The target is the putative lipoprotein LprB from Mycobacterium bovis.

Target sequence: CSDSGDNKPGATIPSTPANAEGRHGPFFPQCGGVSDQTVTELTRVTGLVNTAKNSVGCQWLAGGGILGPHFSFSWYRGSPIGRERKTEELSRASVEDINIDGHSGFIAIGNEPSLGDSLCEVGIQFSDDFIEWSVSFSQKPFPPPCDIAKELTRQSIANSK

Starting nanobody, numbered sequentially along the chain: QGQLVESGGGLVQPGGSLRLSCADAGDTSIPYYIAWYRQAPGKERELVARIAWSGSILYADFVKGRFTISRDNAKSTLYLQMNSLKPEDTAMYYCARADFGGVKRTNDYWGQGTRVTVSA

Modelled complex:
């Protein structure tokens, strides 16, 4: 067969072609491995409903409403985190670099004049994948959104395989 | 960006009916939810009913079959048919929309509201 005589154990496998999608990071369980109870405890919002729950994301809305508090986990496989970061820079009050448990990404803050810093989103890169937690509140009082987004992110990283 | 315009509010006696309308010029090629909320004086805004782009509908428990949400795609209009009205239904009624990218809420906005008064 190929090339170097086919008689040796474990014939050399041709190098895999460079894949435009590159390397994937770890596996994330549904909702990043975070339970509905944990989301309720961290956000202190009762009556959350999972309005979407699948292998690449989960969404919680208060009472199933559309404009109340909103929490989501997203897992983007083979998508550039830089595109998401640029979108955040166009729409959020601030976007900064962050490192969580050795993984680089961004933290973005949204501001509403009547609420202050009521939204925080954390995106973390894993090779050519990234995850994102989005935490937003619609009325005072609320716990600090970035503390919540970071903790949810830490838990998802710990739950990854 | 979308703009929502409500109409159809007014004064009605207990047991009466009203139909609220909400004109929605928003993009229908992306996933979205559209909903009616209400706010009584001194209370927080609360969901009345919502409809998803997919057609999925949710009603608040207090509705108990008295209200019906619907959408006329040809007119780009959301409706709330309110029957068997009670004094506790007195509130400002708002149309509201949220756009989504996957599971993340990317945009959200309200109309200016229409007042419903149910006189005891």
């Amino acid at each position: 067969c190929s090339d170097s005589g086919d008689n040796k154990p474990g014939a050399t496998i041709p190098s895999t072609p460079a894949n435009a999608e590159g390397r994937h990071g770890p596996f994330f369980p549904q909702c990043g491995g975070v339970s509905d109870q944990t989301v309720t405890e961290l956000t202190r919002v009762t009556g959350l409903v999972n309005t979407a729950k699948n292998s690449v994301g989960c969404q919680w809305l208060a009472g199933g409403g559309i404009l109340g508090p909103h929490f989501s986990f997203s897992w983007y496989r083979g998508s550039p985190i830089g595109r998401e970061r640029k979108t955040e820079e166009l729409s959020r009050a601030s976007v900064e670099d962050i490192n969580i448990d050795g993984h680089s990404g961004f933290i973005a803050i949204g501001n509403e004049p009547s609420l202050g810093d009521s939204l925080c989103e954390v995106g973390i890169q894993f090779s050519d994948d990234f995850i994102e937690w989005s935490v937003s509140f619609s009325q005072k009082p609320f716990p600090p959104p970035c503390d919540i987004a970071k903790e949810l992110t830490r838990q998802s990283i710990a739950n990854s395989k | 960006q979308g703009q929502l315009v409500e109409s159809g509010g007014g004064l009605v006696q207990p047991g009466g009916s009203l139909r609220l309308s909400c004109a929605d010029a928003g993009d229908t090629s992306i996933p979205y939810y559209i909903a009616w909320y209400r706010q009584a004086p001194g209370k927080e805004r609360e969901l009345v009913a919502r409809i998803a782009w997919s057609g999925s509908i949710l009603y608040a428990d207090f509705v108990k079959g008295r209200f019906t949400i619907s959408r006329d795609n040809a007119k780009s209009t959301l409706y709330l048919q309110m029957n068997s009205l009670k004094p506790e239904d007195t509130a400002m009624y708002y149309c509201a929309r949220a756009d989504f990218g996957g599971v993340k809420r990317t945009n959200d906005y309200w109309g200016q509201g229409t007042r419903v008064t149910v006189s005891a």

Every structure and every effect on binding described here is computed rather than measured.

Under L58N and F100Y, the predicted affinity of the binder probably falls below that of the starting design. In the binder's CDR2, Leu58 rests against target Gly64, whereas the polar Asn58 only grazes Gly63 and Gly64. In CDR3, Tyr100 keeps the contact that phenylalanine makes with target Gln59 and adds His70. Elsewhere, the binder gains contacts with target Lys8 and Thr51 but gives up some packing against Ile66 and Leu67. Neither change can be blamed alone, and the starting design remains the running best.

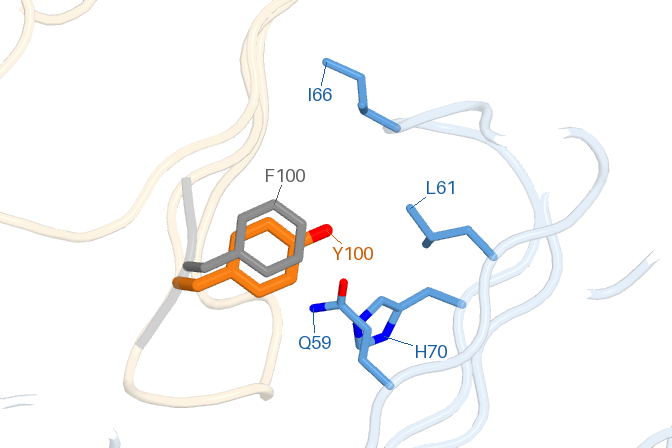
The F100Y change, with the old side chain in gray, the new one in orange, and target Gln59, Leu61, Ile66 and His70 in blue. These views use one predicted model apiece and draw its polar contacts as dashes; the description keeps to bonds found in a majority of the models.

The next variant carries Y33K, and the computed verdict is that it strongly destabilizes binding. Binder Tyr33, in CDR1, lies against target Ile66, but with lysine in its place the complex cannot be modelled reliably. A plausible inference is that a charged group is poorly tolerated beside this hydrophobic side chain, where it would lose access to water. The change is discarded.

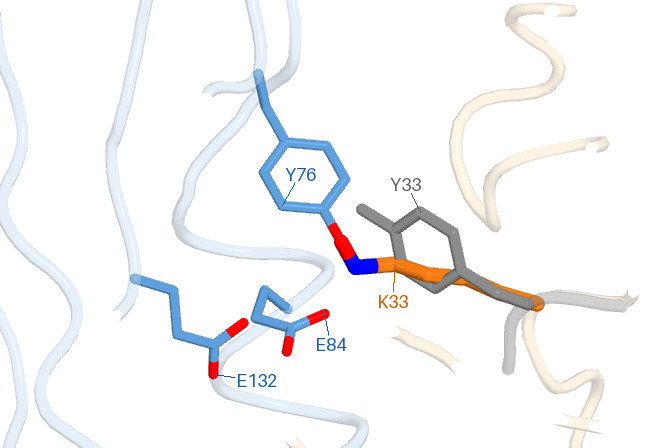
The Y33K change, with the old binder laid onto the new pose and target Tyr76, Glu84 and Glu132 drawn.

The binder with L58I is expected to bind the target about as avidly as the running best. Isoleucine sits against target Gly64 just as leucine does, which suits an exchange between side chains of equal size and similar hydrophobicity. Binder Tyr33 picks up a hydrogen bond to target Gln59 and a contact with Leu61, without evident benefit. Leu58 is retained.

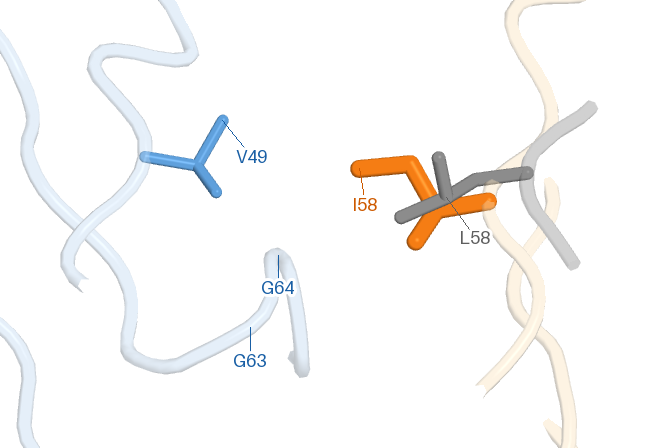
The L58I change beside target Val49, Gly63 and Gly64.

When Y33I is applied, binding to the target is predicted to strengthen. Binder Ile33 meets target Ile66, as the tyrosine does, and a compact aliphatic group may simply fit that neighbour better than a ring with a polar tip. The surrounding contacts shift both ways: binder Val103 reaches target Ser74 and binder Arg105 leans on Ile66, while binder Ala35 and Arg50 lose their packing against Ile66 and Val103 loses a backbone hydrogen bond to target His70. This variant becomes the running best.

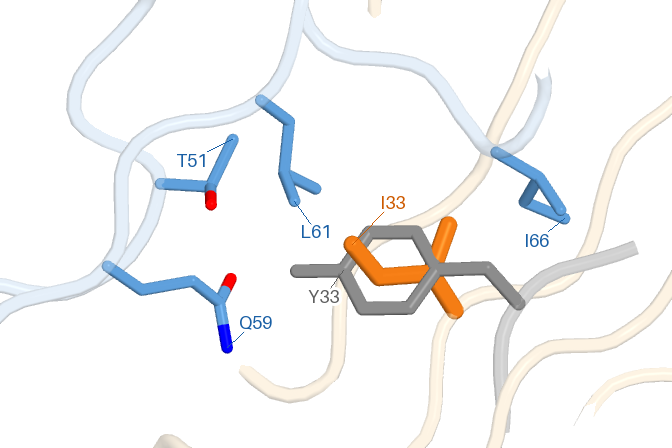
The Y33I change among target Thr51, Gln59, Leu61 and Ile66.

The binder bearing G101S and D108E is modelled to engage the target far less tightly than the running best does. Both changes lie in CDR3. Ser101, like the glycine it replaces, only brushes target Tyr76. Asp108 scarcely reaches target Ile66, whereas the longer Glu108 presses against Leu67, and binder Tyr37 and Arg105 lose their packing against Ile66. Pushing a carboxylate toward this hydrophobic patch may be costly, although a loss of backbone freedom at position 101 could also contribute. Neither change is kept.

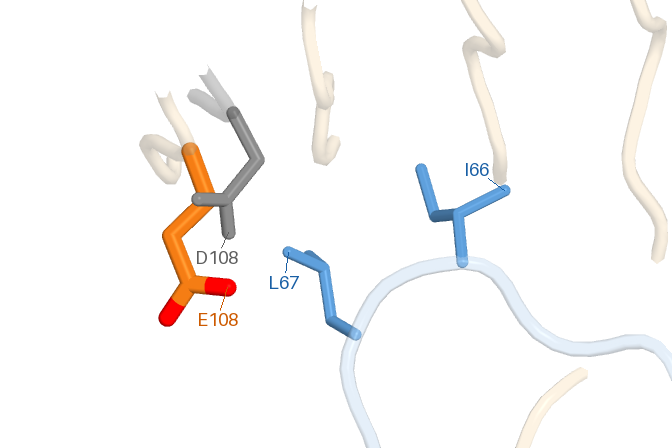
The D108E change next to target Ile66 and Leu67.

For the variant combining W53S, G101R and D108G, the predicted strength of binding grows slightly. Position 53, in CDR2, has no lasting contact with the target in either form. Arg101 replaces a marginal contact with target Tyr76 by a salt bridge to Glu84, while Gly108 removes a negative charge and skims target Leu67 instead of Ile66. The salt bridge is an attractive explanation, but this variant does not separate the three changes. All three pass into the running best.

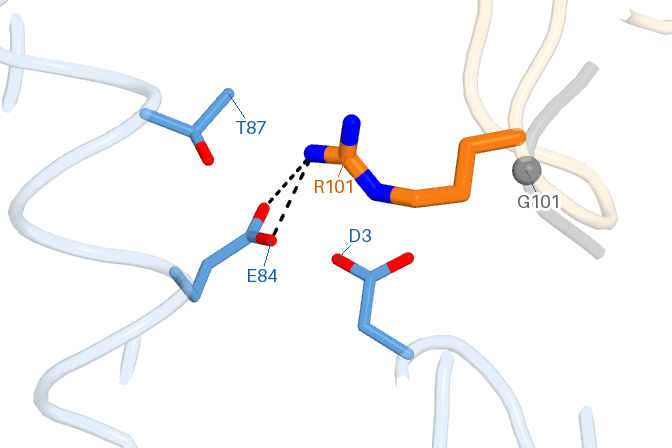
The G101R change with target Asp3, Glu84 and Thr87.

Under R50L, the computed affinity hardly moves. Binder Arg50, in CDR2, donates a hydrogen bond to the backbone of target Gly64. Leucine cannot do so and makes only a glancing contact with Ile66, while binder Tyr37, in the framework, settles against target Gly65. The bond to Gly64 thus appears to be worth little, or to be easily compensated. Arg50 stays.

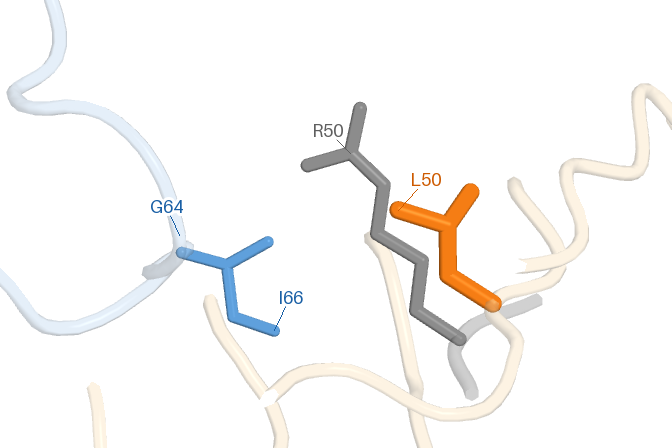
The R50L change near target Gly64 and Ile66.

For T28I, F100Y and G108A together, the predicted verdict is roughly neutral for binding. Position 28, in CDR1, forms no stable contact before or after. Tyr100 adds target Ile66 to the faint contacts that phenylalanine has with Gln59 and His70, and Ala108 skims Leu67 as glycine does. New packing against target Gly64 and Ile66 may offset the loss of hydrogen bonds from binder Arg50 and Val103. The running best is unchanged.

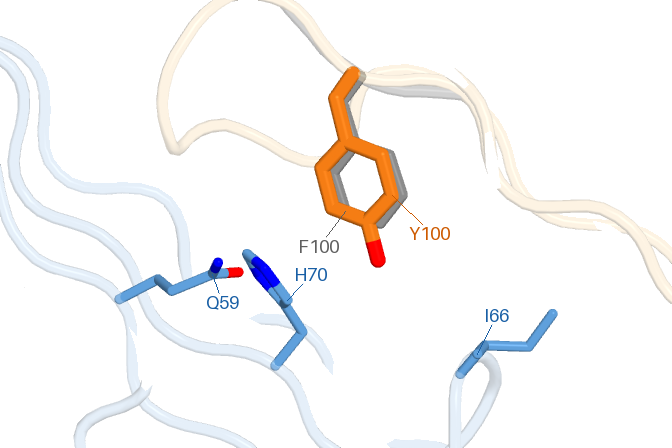
The F100Y change with target Gln59, Ile66 and His70.

The binder with I34L and F100Y is expected to bind the target more avidly than the running best. Leu34, in CDR1, comes just within reach of target Ile66, whereas Ile34 has no persistent contact. Tyr100 again lies lightly against target Gln59, Ile66 and His70. Binder Ala35 regains its packing against Ile66, and the backbone of binder Thr106 forms a hydrogen bond to target Arg92, although bonds to target Gly64 and Gln59 disappear. Since the altered side chains touch so little, the benefit may be indirect, arising from how the loops sit. Both changes are carried forward.

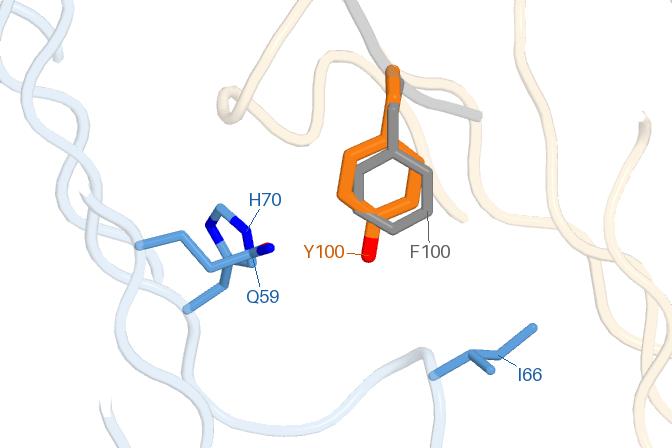
The F100Y change in this variant, again with target Gln59, Ile66 and His70.

When S56G is applied, modelled binding persists essentially unchanged. Neither serine nor glycine at this CDR2 position holds a contact with the target. The hydrogen bond from binder Arg50 to the backbone of target Gly64 returns without apparent reward, consistent with a minor role for that bond. The change is not adopted.

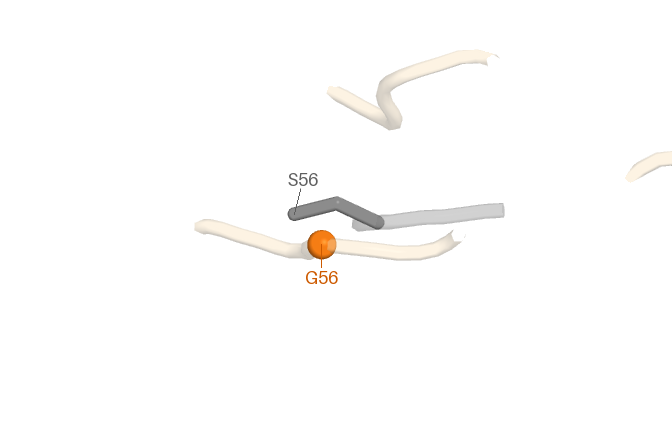
The S56G change, with no target residue close enough to be drawn.

The binder bearing R105I and Y109M, both in CDR3, is predicted to engage the target much less tightly than the running best does. Arg105 donates hydrogen bonds to the backbone of target Ile66 and Gly68 while lying against Leu67 and His70. Isoleucine still offers packing, against Ile66 and His70, but its side chain has no donor. Backbone hydrogen bonds from binder Val103 and Thr106 also vanish. Position 109 only grazes target Leu67 in either form, so the loss of arginine is the likelier cause, though it is not tested alone. Both changes are dropped.

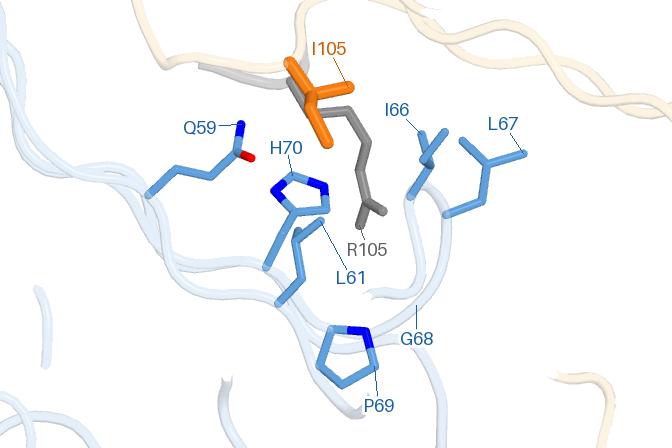
The R105I change among target residues including Ile66, Leu67, Gly68 and His70.

The change Y100F restores the original phenylalanine, and it is computed to destabilize binding. Without the hydroxyl, the ring keeps a faint contact with target Gln59 but no longer reaches Ile66 or His70. The bond between binder Thr106 and target Arg92 is lost, and hydrogen bonds gained to target Gly64, Gln59 and His70 evidently do not compensate. This variant isolates a benefit of Tyr100 in the present background, although the earlier combinations show that tyrosine does not guarantee a gain. Tyr100 is kept.

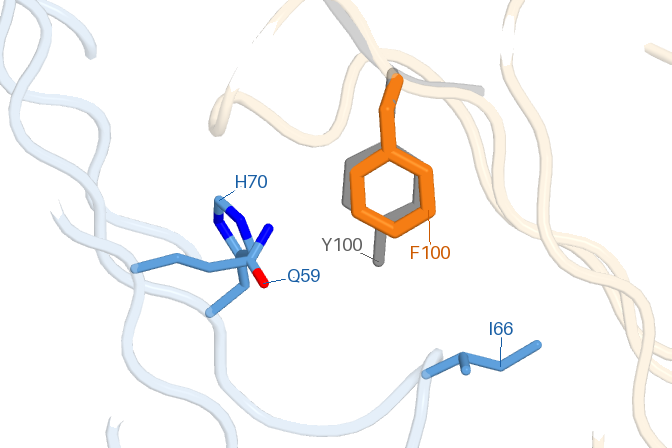
The Y100F change beside target Gln59, Ile66 and His70.

Under A98L, the predicted affinity drops sharply. Binder Ala98, in CDR3, fits against target Ile66, and the larger leucine touches both Ile66 and Leu67. Its neighbours, however, lose their hold: binder Ala35 parts from Ile66, Ala96 parts from Leu67, and Tyr37 loses its hydrogen bond to the Ile66 backbone. The small alanine probably leaves room for the target loop, which extra bulk displaces. Ala98 remains.

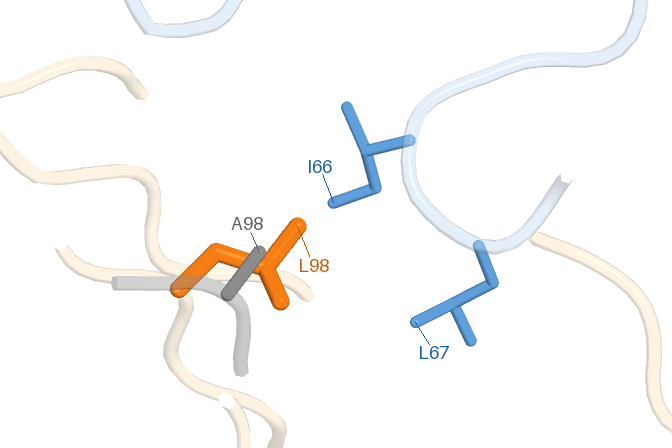
The A98L change with target Ile66 and Leu67.

For the R101N variant, the computed strength of binding shrinks. Binder Arg101 forms a salt bridge with Glu84 on a target helix, whereas the shorter, neutral asparagine only brushes Tyr76 and Glu84. Binder Val103 gains a backbone hydrogen bond to target Gln59, and nothing else is lost. This single change therefore supports the inference that the charge pair is useful in itself, and Arg101 stays.

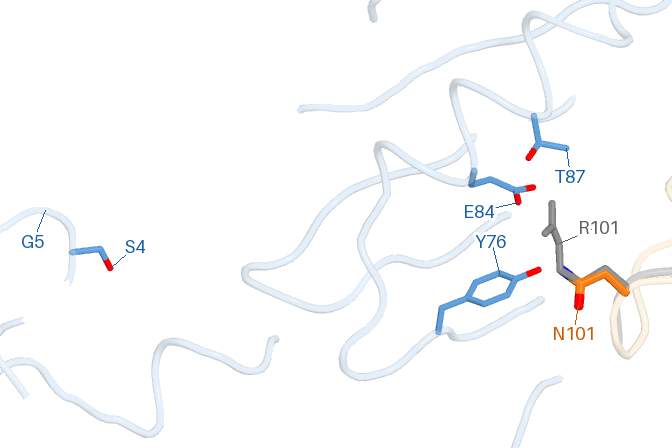
The R101N change near target residues including Tyr76, Glu84 and Thr87.

The binder with K104L and R105A is expected to bind far less avidly than the running best. Lys104, in CDR3, forms salt bridges with target Glu84, Glu88, Glu121 and Glu132, an acidic cluster that presumably outweighs the nearby positive charge of target Arg92. The variant removes this lysine along with the arginine that grips the backbone of target Ile66 and Gly68. No dependable bound arrangement emerges, so new contacts cannot be assigned, nor the damage apportioned between the changes. Both are rejected.

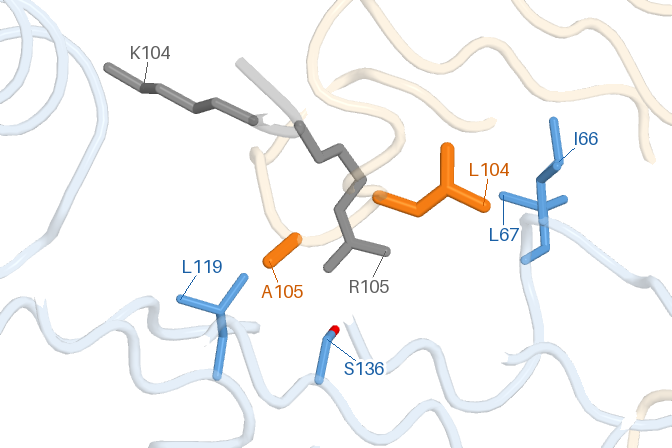
The K104L and R105A changes, with the old binder laid onto the new pose and target Ile66, Leu67, Leu119 and Ser136 drawn.

When R97W is applied, binding is predicted to weaken greatly. Arginine and tryptophan at this CDR3 position both make only marginal contact with target Ile66 and Leu67. Binder Tyr37 even gains a hydrogen bond and packing with Leu67, and binder Leu47 meets target Gly65. The contacts do not explain this result. Arg97 is retained.

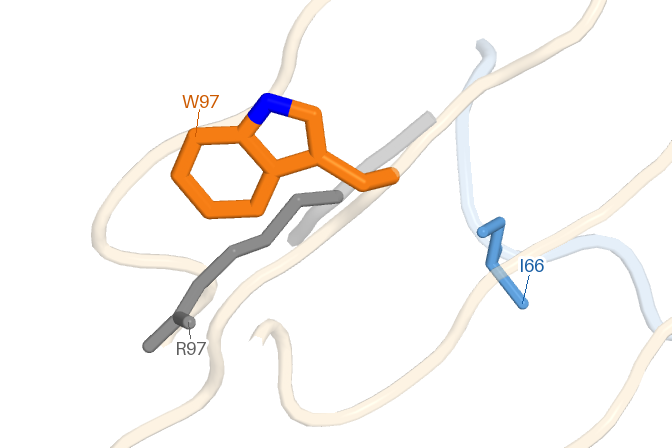
The R97W change next to target Ile66.

The binder bearing V103G is modelled to engage the target far less tightly than the running best does. Val103, in CDR3, lies on the target strands at Gly57, Cys58 and Ser72, and its backbone bonds to His70. Glycine offers only a backbone hydrogen bond to Gln59. Binder Tyr100 settles onto target Gln59 and His70, but the link from binder Thr106 to target Arg92 breaks. Valine probably both covers this surface and stiffens the loop, which glycine cannot do. The change is discarded.

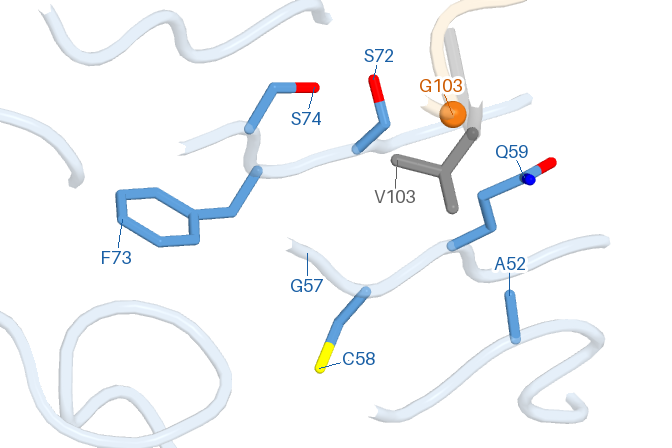
The V103G change over target residues including Gly57, Cys58, Gln59 and Ser72.

For P31D with S54D, the computed verdict is about neutral for binding. These positions, in CDR1 and CDR2 respectively, have no sustained contact with the target before or after, so the added charges probably remain in water. Binder Arg50 bonds again to target Gly64 and binder Tyr100 rests on target His70, with no clear gain. Neither change is carried forward.

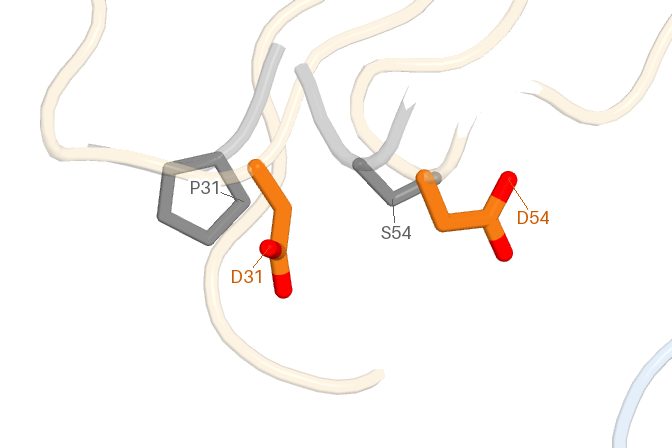
The P31D and S54D changes, with no target residue near enough to be drawn.

Under I33W and R105H, the predicted affinity falls steeply. In the running best, binder Ile33 fits against target Ile66, and binder Arg105 bonds to the backbone of the same loop. The variant cannot be placed on the target with confidence. Tryptophan may be too bulky at position 33, and histidine, shorter and mostly uncharged, is unlikely to reproduce the hydrogen bonds of arginine. Either change or both could be responsible, and neither is kept.

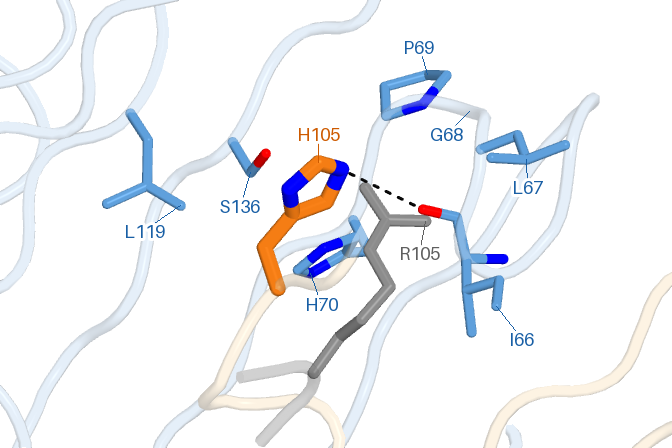
The R105H change among target residues including Ile66, Leu67, Gly68 and His70.

The best design overall carries Y33I, I34L, W53S, F100Y, G101R and D108G. It is predicted to bind far better than the starting nanobody, and its interface is modelled with confidence.

Final sequence: QGQLVESGGGLVQPGGSLRLSCADAGDTSIPYILAWYRQAPGKERELVARIASSGSILYADFVKGRFTISRDNAKSTLYLQMNSLKPEDTAMYYCARADYRGVKRTNGYWGQGTRVTVSA

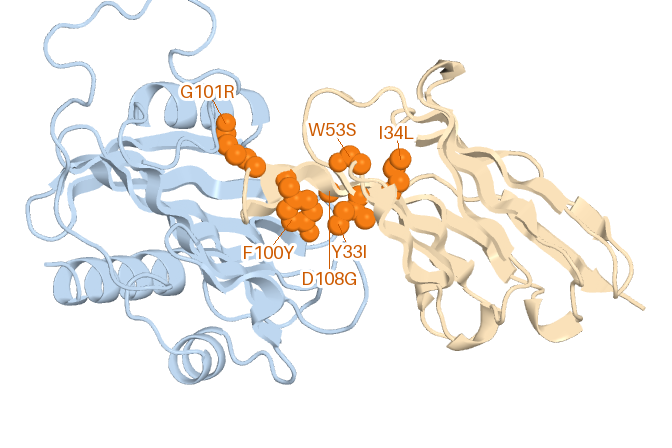
The whole final complex, with the target in pale blue, the binder in pale orange, and the side chains that differ from the start as orange spheres.

The predictions favor a binder that gives the target's Ile66 and Leu67 a snug hydrophobic seat. Binder Ile33, Ala35, Ala96, Ala98 and Trp110 line that seat, while Tyr37 and Arg105 form hydrogen bonds to the backbone of the target loop. Position 33 does best with a compact aliphatic side chain, position 98 with a small one, and position 105 apparently with a long hydrogen-bond donor.

Along the rest of CDR3, the predictions favor valine at position 103 against the target strands, tyrosine over phenylalanine at position 100 in the final background, and positive charge facing the target's glutamates, with Lys104 in the acidic cluster and Arg101 paired with Glu84. Binder positions 28, 31, 50, 54 and 56 appear tolerant of the changes tried, as does position 58 of isoleucine.

The changes to avoid, on the same computed evidence, are lysine at position 33, bulk at 98, glycine at 103, tryptophan in place of Arg97, and removal of the positive charge at 101. Combined changes also argue, less directly, against replacing Lys104 or Arg105 and against glutamate at 108. An added contact is not in itself a predicted gain, particularly when it disturbs the fit around target Ile66 and Leu67.